Student: The target is a bacterial deoxyribose-phosphate aldolase: MTRSELASFIDHTILEPETGAAAIEKLCGEAAFHGFVAVCVAPRWVPLAAKILQDSEIHIATVAGFPHGDTLSRAKAGETRDAIDAGAHEIDMVIPIGAALEGDWKYLHDDIAAVVVASHGHAIIKAILETAYLNREQIIAACRAATDAGADYVATSTGFVSGGAKIEDVRLMREVVGAGMGVKAAGGIRDLATAWAMIDAGATRLGSSAPVTILGELAA

The starting nanobody, numbered sequentially along its chain, is: QVQLVESGGGLVQAGGSLRLSCAASGAYSRLKAVTWFRQAPGKEREFVAAVITVDGITTYLPSVKGRFTISRDNAKNTVYLQMSSLKPEDTAVYYCGGAVHGFRPPTGRYDYWGQGTQVTVSS

Structure prediction before any mutation:
């Protein structure tokens, strides 16, 4: 796998609340230079990222209901519409984690569907499950609900909870959704060995705040 | 940039076989998935089969499972759809879609599309 091929899996990510404009400019410059498939930034930074990357094929990803997933479904839908209007191509929404823990699969489905409907097909919708909270049965059910609701991806982690992506969870998620959806691994992906393990397990997207380091480990 | 070109369509008798090709040029290695769709006249586009390019995981429309096989030849930057036991209801224009960012099979939301190749199955 070449550096260019590996870069095509990666959302170059900065979501910390102390983030300033200079950090966004650096993030976008690195994405353009290395060919990362997307940047992932907080919603307030979407206009700046979209302006910097306007002449590229690099997607602007942002978040909704982030990081806890317990805002109202119509609030997540509003965030989604606003982010798309501001230039976002991809929305990483967080599911209502408590609903998954209680087995309220209808509420979880309807929450994801509200975001999908609000996008009107203008954005890729990724449903962050926060797999660190979920057992195997809950991961399976959440994946099926996300599929039925029309999400494009299921994703492991926000990066804001200890315990990020696990290889066995990514493998399970790929198995459940088959070839019909994307799988994003995020949280704790800081080196080449981890990135490759997630890809081998079935991830088609990676979230990382350290992807330049990851590429640097790839032998020339 | 990726360009996709389908080929291999044609007229075939019921029970027969065809092999469709989706040849890619440009940055083929950036594709994460390739999906075949079909569209009959007056009908909506229908998902047929998909393959995840890195690990070869496949998914099929239930009505074609066991009759159609999707495969990939990385050396030729080509994805194939081997169709066997063809039926008149398989008659359609077949399209390939290529995903770099993401895909959603029912809607055909893909970064690149081919122009399509006609398959006609006579009874």
């Amino acid at each position: 796998m070449t550096r260019s091929e590996l870069a095509s899996f990666i959302d170059h990510t900065i979501l910390e609340p102390e983030t300033g404009a200079a950090a966004i400019e650096k993030l976008c410059g690195e994405a353009a230079f290395h060919g990362f498939v997307a940047v992932c930034v907080a919603p307030r930074w979407v206009p700046l990222a979209a302006k910097i990357l306007q002449d590229s094929e690099i997607h602007i990803a942002t978040v909704a209901g982030f990081p806890h997933g317990d805002t109202l479904s119509r609030a997540k839908a509003g965030e989604t519409r606003d982010a798309i209007d501001a230039g976002a191509h991809e929305i990483d929404m967080v599911i209502p984690i408590g609903a998954a823990l209680e087995g309220d699969w209808k509420y979880l489905h309807d929450d994801i569907a509200a975001v999908v409907v609000a996008s009107h097909g203008h954005a890729i919708i990724k449903a962050i499950l926060e797999t660190a909270y979920l057992n195997r049965e809950q991961i399976i059910a959440a994946c099926r609900a996300a599929t039925d609701a029309g999400a494009d991806y299921v994703a492991t982690s926000t990066g804001f909870v200890s315990g990020g992506a696990k290889i066995e969870d990514v493998r399970l998620m790929r198995e459940v959704v088959g070839a019909g959806m994307g799988v994003k691994a995020a949280g704790g992906i800081r080196d080449l060995a981890t990135a490759w393990a997630m890809i081998d397990a079935g991830a088609t997207r990676l979230g990382s705040s350290a992807p330049v380091t990851i590429l640097g480990e790839l032998a020339a | 940039q990726v360009q996709l070109v389908e080929s291999g369509g044609g007229l075939v008798q019921a029970g027969g076989s065809l092999r469709l090709s989706c040849a890619a040029s440009g940055a083929y290695s950036r594709l994460k998935a390739v999906t075949w769709f079909r569209q009959a006249p007056g009908k909506e586009r229908e998902f047929v089969a998909a393959v995840i390019t890195v690990d070869g995981i496949t998914t099929y429309l239930p009505s074609v499972k066991g009759r159609f096989t999707i495969s990939r030849d990385n050396a030729k930057n080509t994805v194939y759809l081997q169709m066997s036991s063809l039926k008149p209801e398989d008659t359609a224009v077949y399209y390939c879609g290529g995903a770099v960012h993401g895909f959603r099979p029912p809607t055909g939301r893909y970064d690149y599309w081919g122009q399509g190749t006609q398959v006609t199955v006579s009874s």

Tutor: All the structures and outcomes here are computed predictions, and none comes from an experiment.

Student: What does R104Q do in the first round?

Tutor: The binder's Arg104, in CDR3, hydrogen-bonds to the backbone of target Gly150 and lies against that residue and Asp152. Glutamine is predicted to destabilize the complex severely, and the starting design remains the parent. No reliable binding arrangement emerges. Arginine's reach and positive charge probably suit a site with backbone carbonyls and an aspartate better than a shorter, neutral amide does.

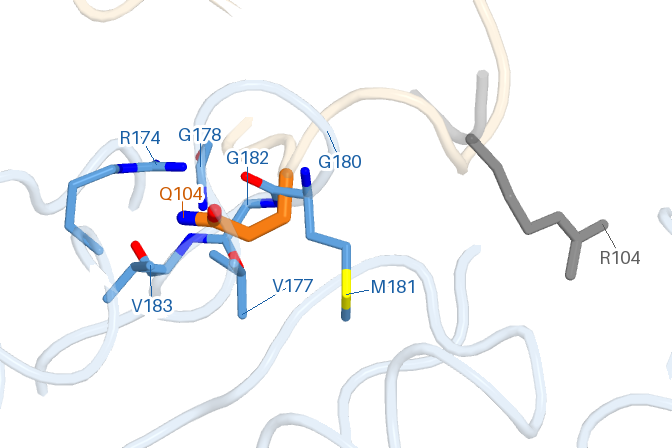
R104Q laid onto the earlier pose near target Arg174, Gly180 and Met181, with the old side chain gray, the new one orange and target residues blue. The close-ups each come from a single predicted structure, whose polar contacts are dashed; the text follows the consensus of the predictions, so the two can differ.

Student: What about I57T, in CDR2?

Tutor: Ile57 rests on the target's Arg174, Gly178 and Ala179. The modelled interface improves, making this variant the parent. Threonine touches the same three residues, so the contacts don't explain the gain. Perhaps a smaller, more polar side chain is more comfortable beside a charged group and exposed backbone.

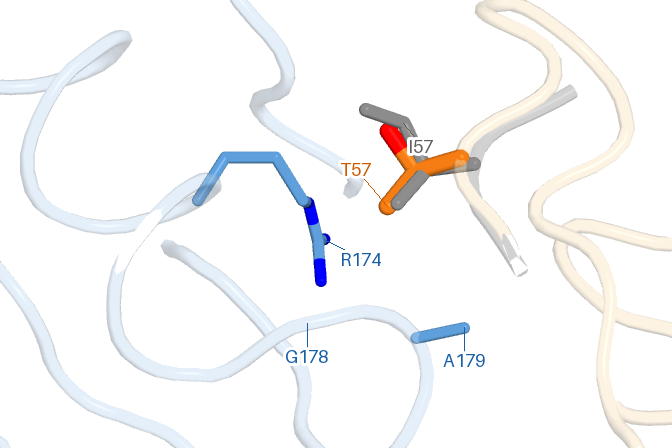
I57T with target Arg174, Gly178 and Ala179.

Student: How does K32L fare?

Tutor: Lys32, in CDR1, hydrogen-bonds to target Ser8 and leans on Phe9 and Thr204. Leucine underperforms badly in silico and is dropped. The nanobody has no dependable placement on the target. Lysine offers both a hydrocarbon stem for packing and an amine for bonding, and leucine can presumably imitate only the stem.

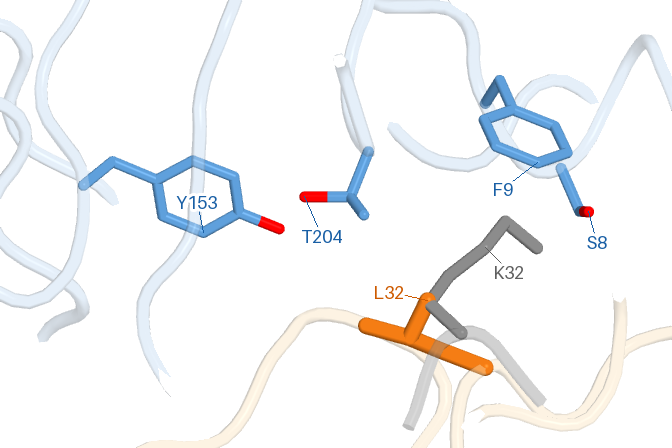
K32L with target Ser8, Phe9, Tyr153 and Thr204.

Student: And F103R, in CDR3?

Tutor: The ring of Phe103 lies across target Gly180, Met181 and Gly182 and reaches Thr204. The predicted effect is strongly negative, so phenylalanine stays. The variant yields no trustworthy structure of the complex. A flat, nonpolar ring can sit close against glycine-rich backbone, whereas arginine would likely be shielded from water there without an adequate partner for its charge.

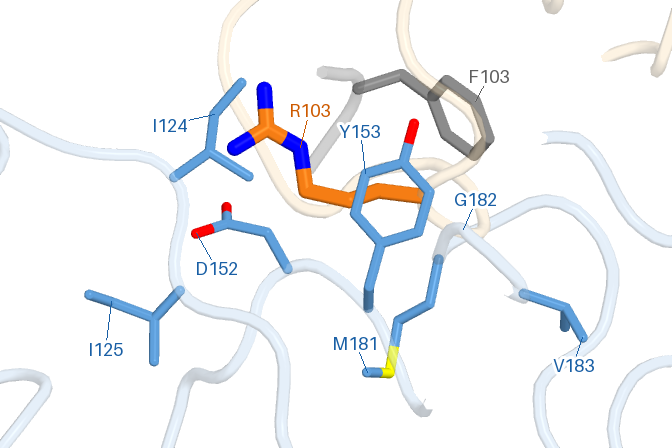
F103R laid onto the earlier pose near target Tyr153, Met181 and Gly182.

Student: What happens with K32Y?

Tutor: Lys32 still has its bond to the target's Ser8 and its packing with Phe9 and Thr204. With tyrosine the modelled interface deteriorates sharply, and the parent is unchanged. Again the binding geometry is unresolved. Tyrosine can donate a hydrogen bond, so that ability alone seems insufficient. Both replacements lack lysine's charge and slender flexibility.

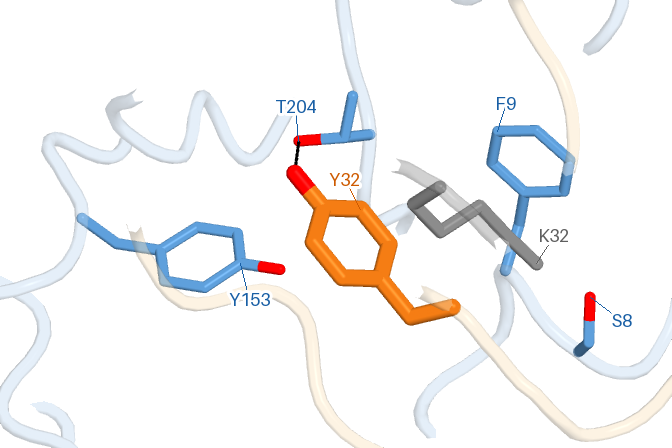
K32Y with target Ser8, Phe9, Tyr153 and Thr204.

Student: What does P106R bring to CDR3?

Tutor: Pro106 has no consistent contact with the target. Arginine is predicted to stabilize the complex and is carried forward. It forms a salt bridge with target Asp148 and a hydrogen bond to the backbone of Thr147. Elsewhere, the binder's Arg109 settles against Asp152, while Phe103 leaves Thr204. The gain plausibly comes from extending a positive charge toward an acidic patch, though removing proline may also relax the loop.

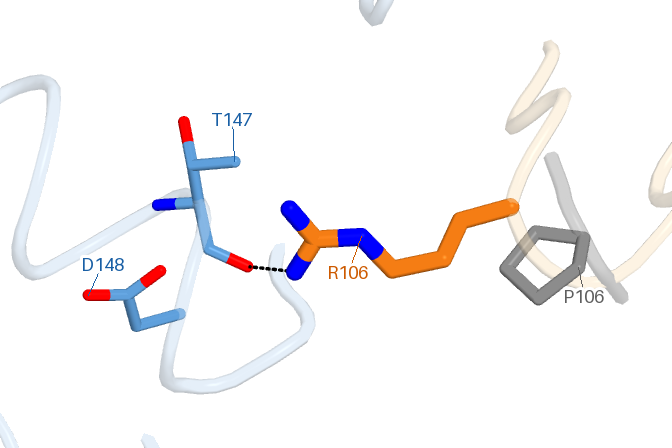
P106R with target Thr147 and Asp148.

Student: How about S29G, in CDR1?

Tutor: Ser29 sits against target Glu5. The glycine variant outperforms the parent in silico and takes its place. Gly29 only grazes Glu5 and Ser8, and the binder gives up both the Arg106 bond to Thr147 and the Arg109 packing on Asp152. These contacts don't account for the improvement. Glycine may let the loop adjust, but that is a guess.

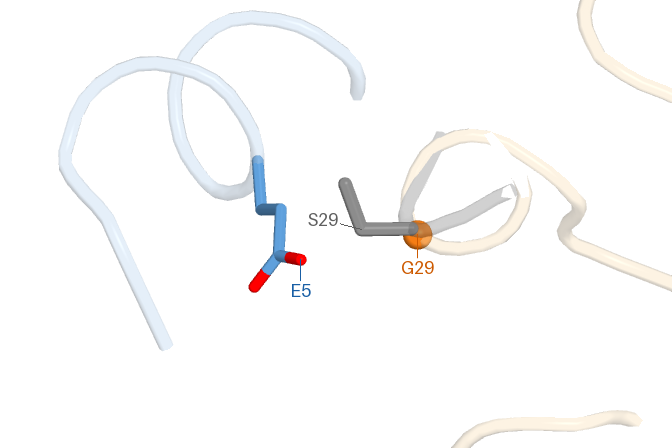
S29G with target Glu5.

Student: What comes of F103Y?

Tutor: In this parent, Phe103 covers the target's Gly180, Met181 and Gly182. The predicted effect is negative, though milder than with arginine, and the substitution is not kept. Tyrosine hydrogen-bonds to the backbone of Ala179 and Met181, and its packing moves from Gly182 toward Ala179. The binder's Arg104 gains a salt bridge to Asp152 while Arg109 loses one, and Arg104 trades its backbone bond with Ala151 for one with Ala123.

Student: Why wouldn't the extra hydrogen bonds help?

Tutor: A hydroxyl must give up bonds with water to make them, so the net benefit can be small. Here it may also nudge the ring and loop out of their preferred fit. Together, the two replacements suggest a preference for a nonpolar ring.

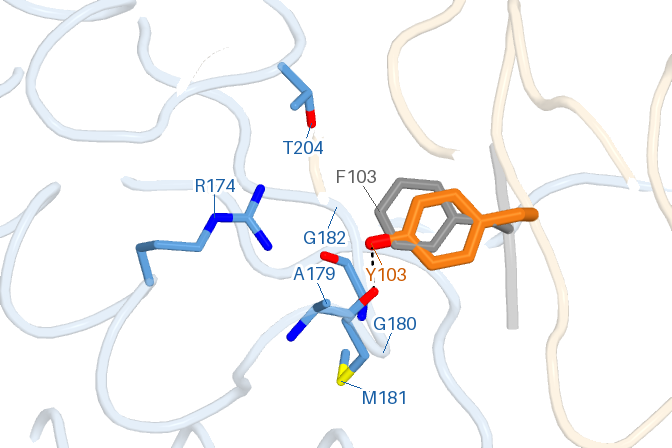
F103Y with target Ala179, Gly180, Met181 and Gly182.

Student: What is the result of T59N?

Tutor: Thr59, in CDR2, touches target Ala179 and hydrogen-bonds to its backbone. The modelled interface is essentially unchanged, and the parent keeps threonine. Asparagine reproduces both interactions, which suggests that either small polar side chain can do this job.

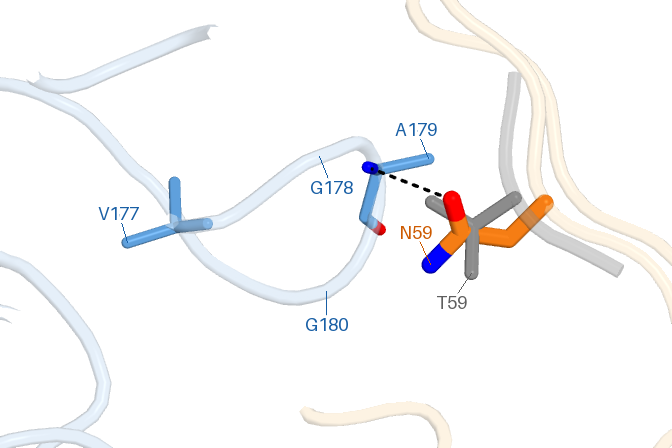
T59N with target Gly178, Ala179 and Gly180.

Student: And A50W?

Tutor: Ala50, also in CDR2, makes only glancing contact with target Ala179. Tryptophan is predicted to destabilize the complex greatly and is discarded. It does press against Ala179 and Gly180, and the binder's Arg30 gains hydrogen bonds to Ser4 and Gly35. However, Lys32 loses Thr204, Ile52 loses Arg174 and Val54 loses Phe9. The large ring may act as a wedge, making its own contacts at the expense of others.

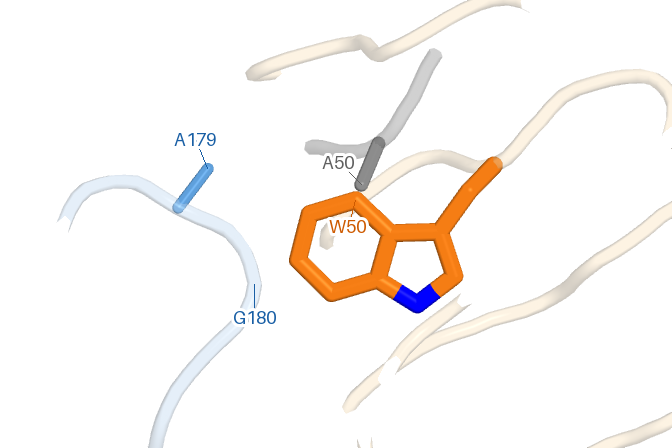
A50W with target Ala179 and Gly180.

Student: What does D55T do in that loop?

Tutor: Asp55 lies at the fringe of the target's Arg174, Asp200 and Gly202. The predicted effect is positive, and threonine joins the parent. It only brushes the stretch from Ile199 to Gly202, and the binder's Val54 loses contact with Phe9. With no firm new interaction, one plausible explanation is relief of repulsion between the old aspartate and target Asp200.

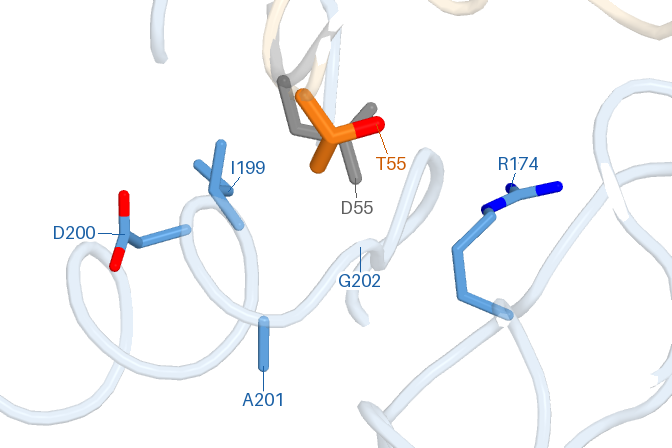
D55T with target Arg174, Ile199, Asp200, Ala201 and Gly202.

Student: What about G29Y?

Tutor: Gly29 scarcely reaches target Glu5 and Ser8. Tyrosine performs about as well in silico, so glycine is retained. The ring lies along Ser4, Glu5 and Ser8, the binder's Arg30 gains a salt bridge to Glu57, and Val54 regains Phe9. Meanwhile Arg30 comes off Ser8, and Lys32 loses its bond to that residue's backbone. The gains and losses may cancel. Since tyrosine matches glycine, small size alone can't explain glycine's advantage over serine.

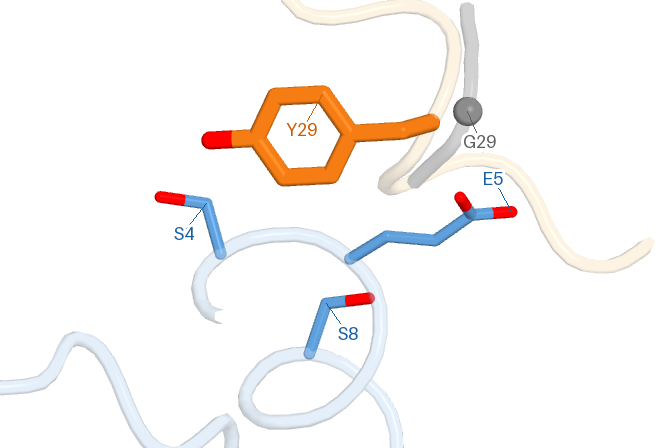
G29Y with target Ser4, Glu5 and Ser8.

Student: How does A50N turn out?

Tutor: The parent's Ala50 is just within reach of target Ala179. The modelled interface deteriorates markedly, and alanine stays. Asparagine hydrogen-bonds to the Ala179 backbone, but the binder's Thr57 loses Arg174 and Arg104 loses its bond to Gly150. Even this modest increase in size seems to disturb neighboring contacts.

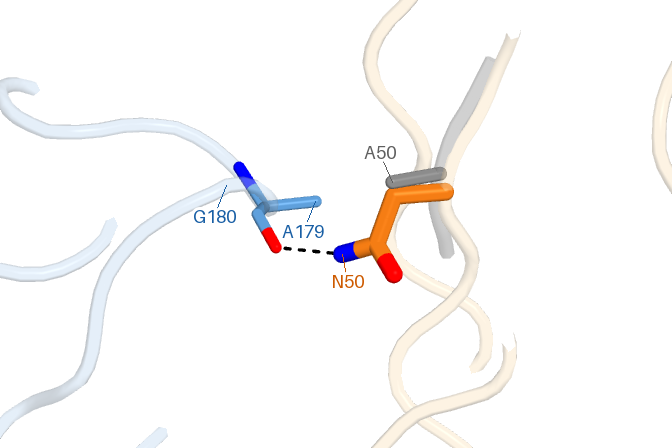
A50N with target Ala179 and Gly180.

Student: What does K32Y do on the current parent?

Tutor: Lys32 now bonds to both the side chain and the backbone of target Ser8, alongside its packing on Phe9 and Thr204. Tyrosine underperforms by a wide margin in silico and is rejected, once more leaving no credible bound structure. The substitutions adopted since its earlier round apparently haven't eased the dependence on lysine.

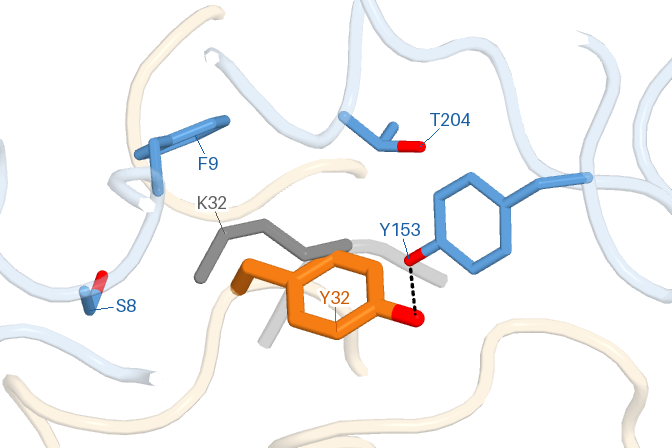
K32Y with target Ser8, Phe9, Tyr153 and Thr204.

Student: And A50M?

Tutor: Ala50 still has just its faint contact with target Ala179. The predicted effect is heavily negative, so the parent stands. Methionine reaches Arg174 and Ala179, and the nanobody shifts on the target. Its Phe47 meets Ala179, and Arg30 leaves Ser8 and pairs with Glu57. Lys32 still touches Ser8 but loses a hydrogen bond there, along with its Thr204 contact. Aromatic, polar and flexible nonpolar replacements all fare poorly at position 50, which points to a shortage of room.

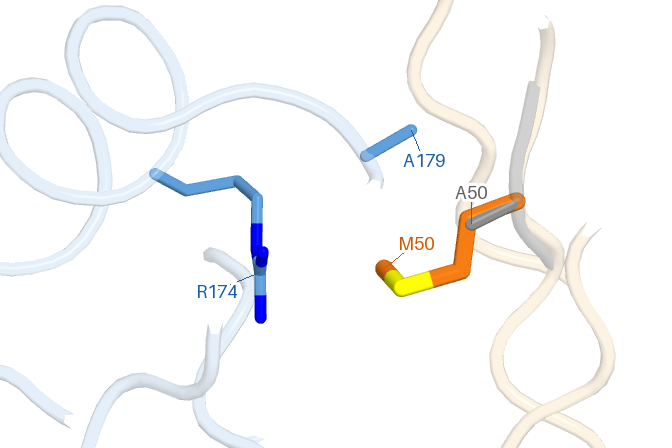
A50M near target Arg174 and Ala179, with the old binder laid onto the new pose.

Student: What happens with Y112H?

Tutor: Tyr112, in CDR3, only skims target Glu57. Histidine is predicted to destabilize the complex and is not adopted. It has no lasting target contact. The binder's Ala50 gains packing on Ala179, and Phe103 on Tyr153 and Thr204, but Arg104 loses its bond to Gly150. Tyrosine may help hold CDR3 in shape, although the contacts leave the cause uncertain.

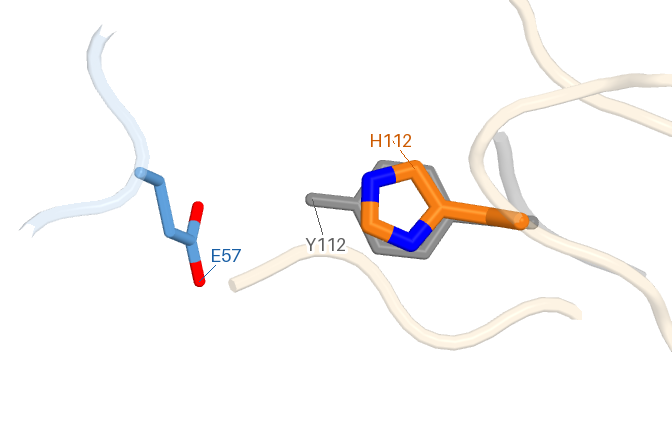
Y112H with target Glu57.

Student: Which design is best overall?

Tutor: The one combining I57T, P106R, S29G and D55T. It far outperforms the starting nanobody in silico, and its interface is predicted with confidence. Its sequence is: QVQLVESGGGLVQAGGSLRLSCAASGAYGRLKAVTWFRQAPGKEREFVAAVITVTGTTTYLPSVKGRFTISRDNAKNTVYLQMSSLKPEDTAVYYCGGAVHGFRPRTGRYDYWGQGTQVTVSS

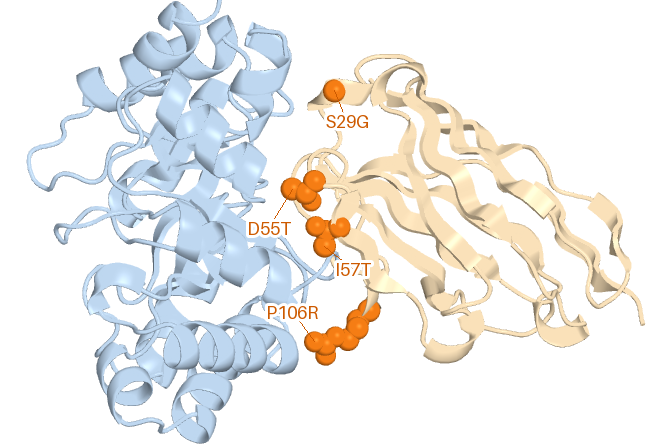
The whole final complex, with the target pale blue, the binder pale orange and the side chains that differ from the start as orange spheres.

Student: So what does this target want from a binder?

Tutor: The predictions favor keeping three binder residues above all: Lys32 bonding to target Ser8 beside Phe9, the nonpolar ring of Phe103 on Gly180 to Gly182, and Arg104 reaching the backbone of Gly150 and Ala151. The binder's His101 also makes extensive contacts around Val37, Glu57, His59, Tyr153 and Arg205, and its Arg109 pairs with Asp152, though neither is tested by substitution. Arginine is preferred to proline at 106, near target Asp148, even though that salt bridge is not among the final design's firm contacts.

In CDR2, the predictions favor small, neutral polar residues: threonine at 55 and 57, and threonine or asparagine at 59 for the backbone of target Ala179. The binder's Ile52 and Val54 supply nonpolar packing against Arg174 and Ile199, respectively. Position 29 accepts glycine or tyrosine, and 112 does better with tyrosine than histidine.

They disfavor enlarging Ala50, losing the positive side chains at 32 and 104, putting polar groups at 103, and placing an aspartate near target Asp200. A new contact is expected to help little if it displaces those already holding the loops in place.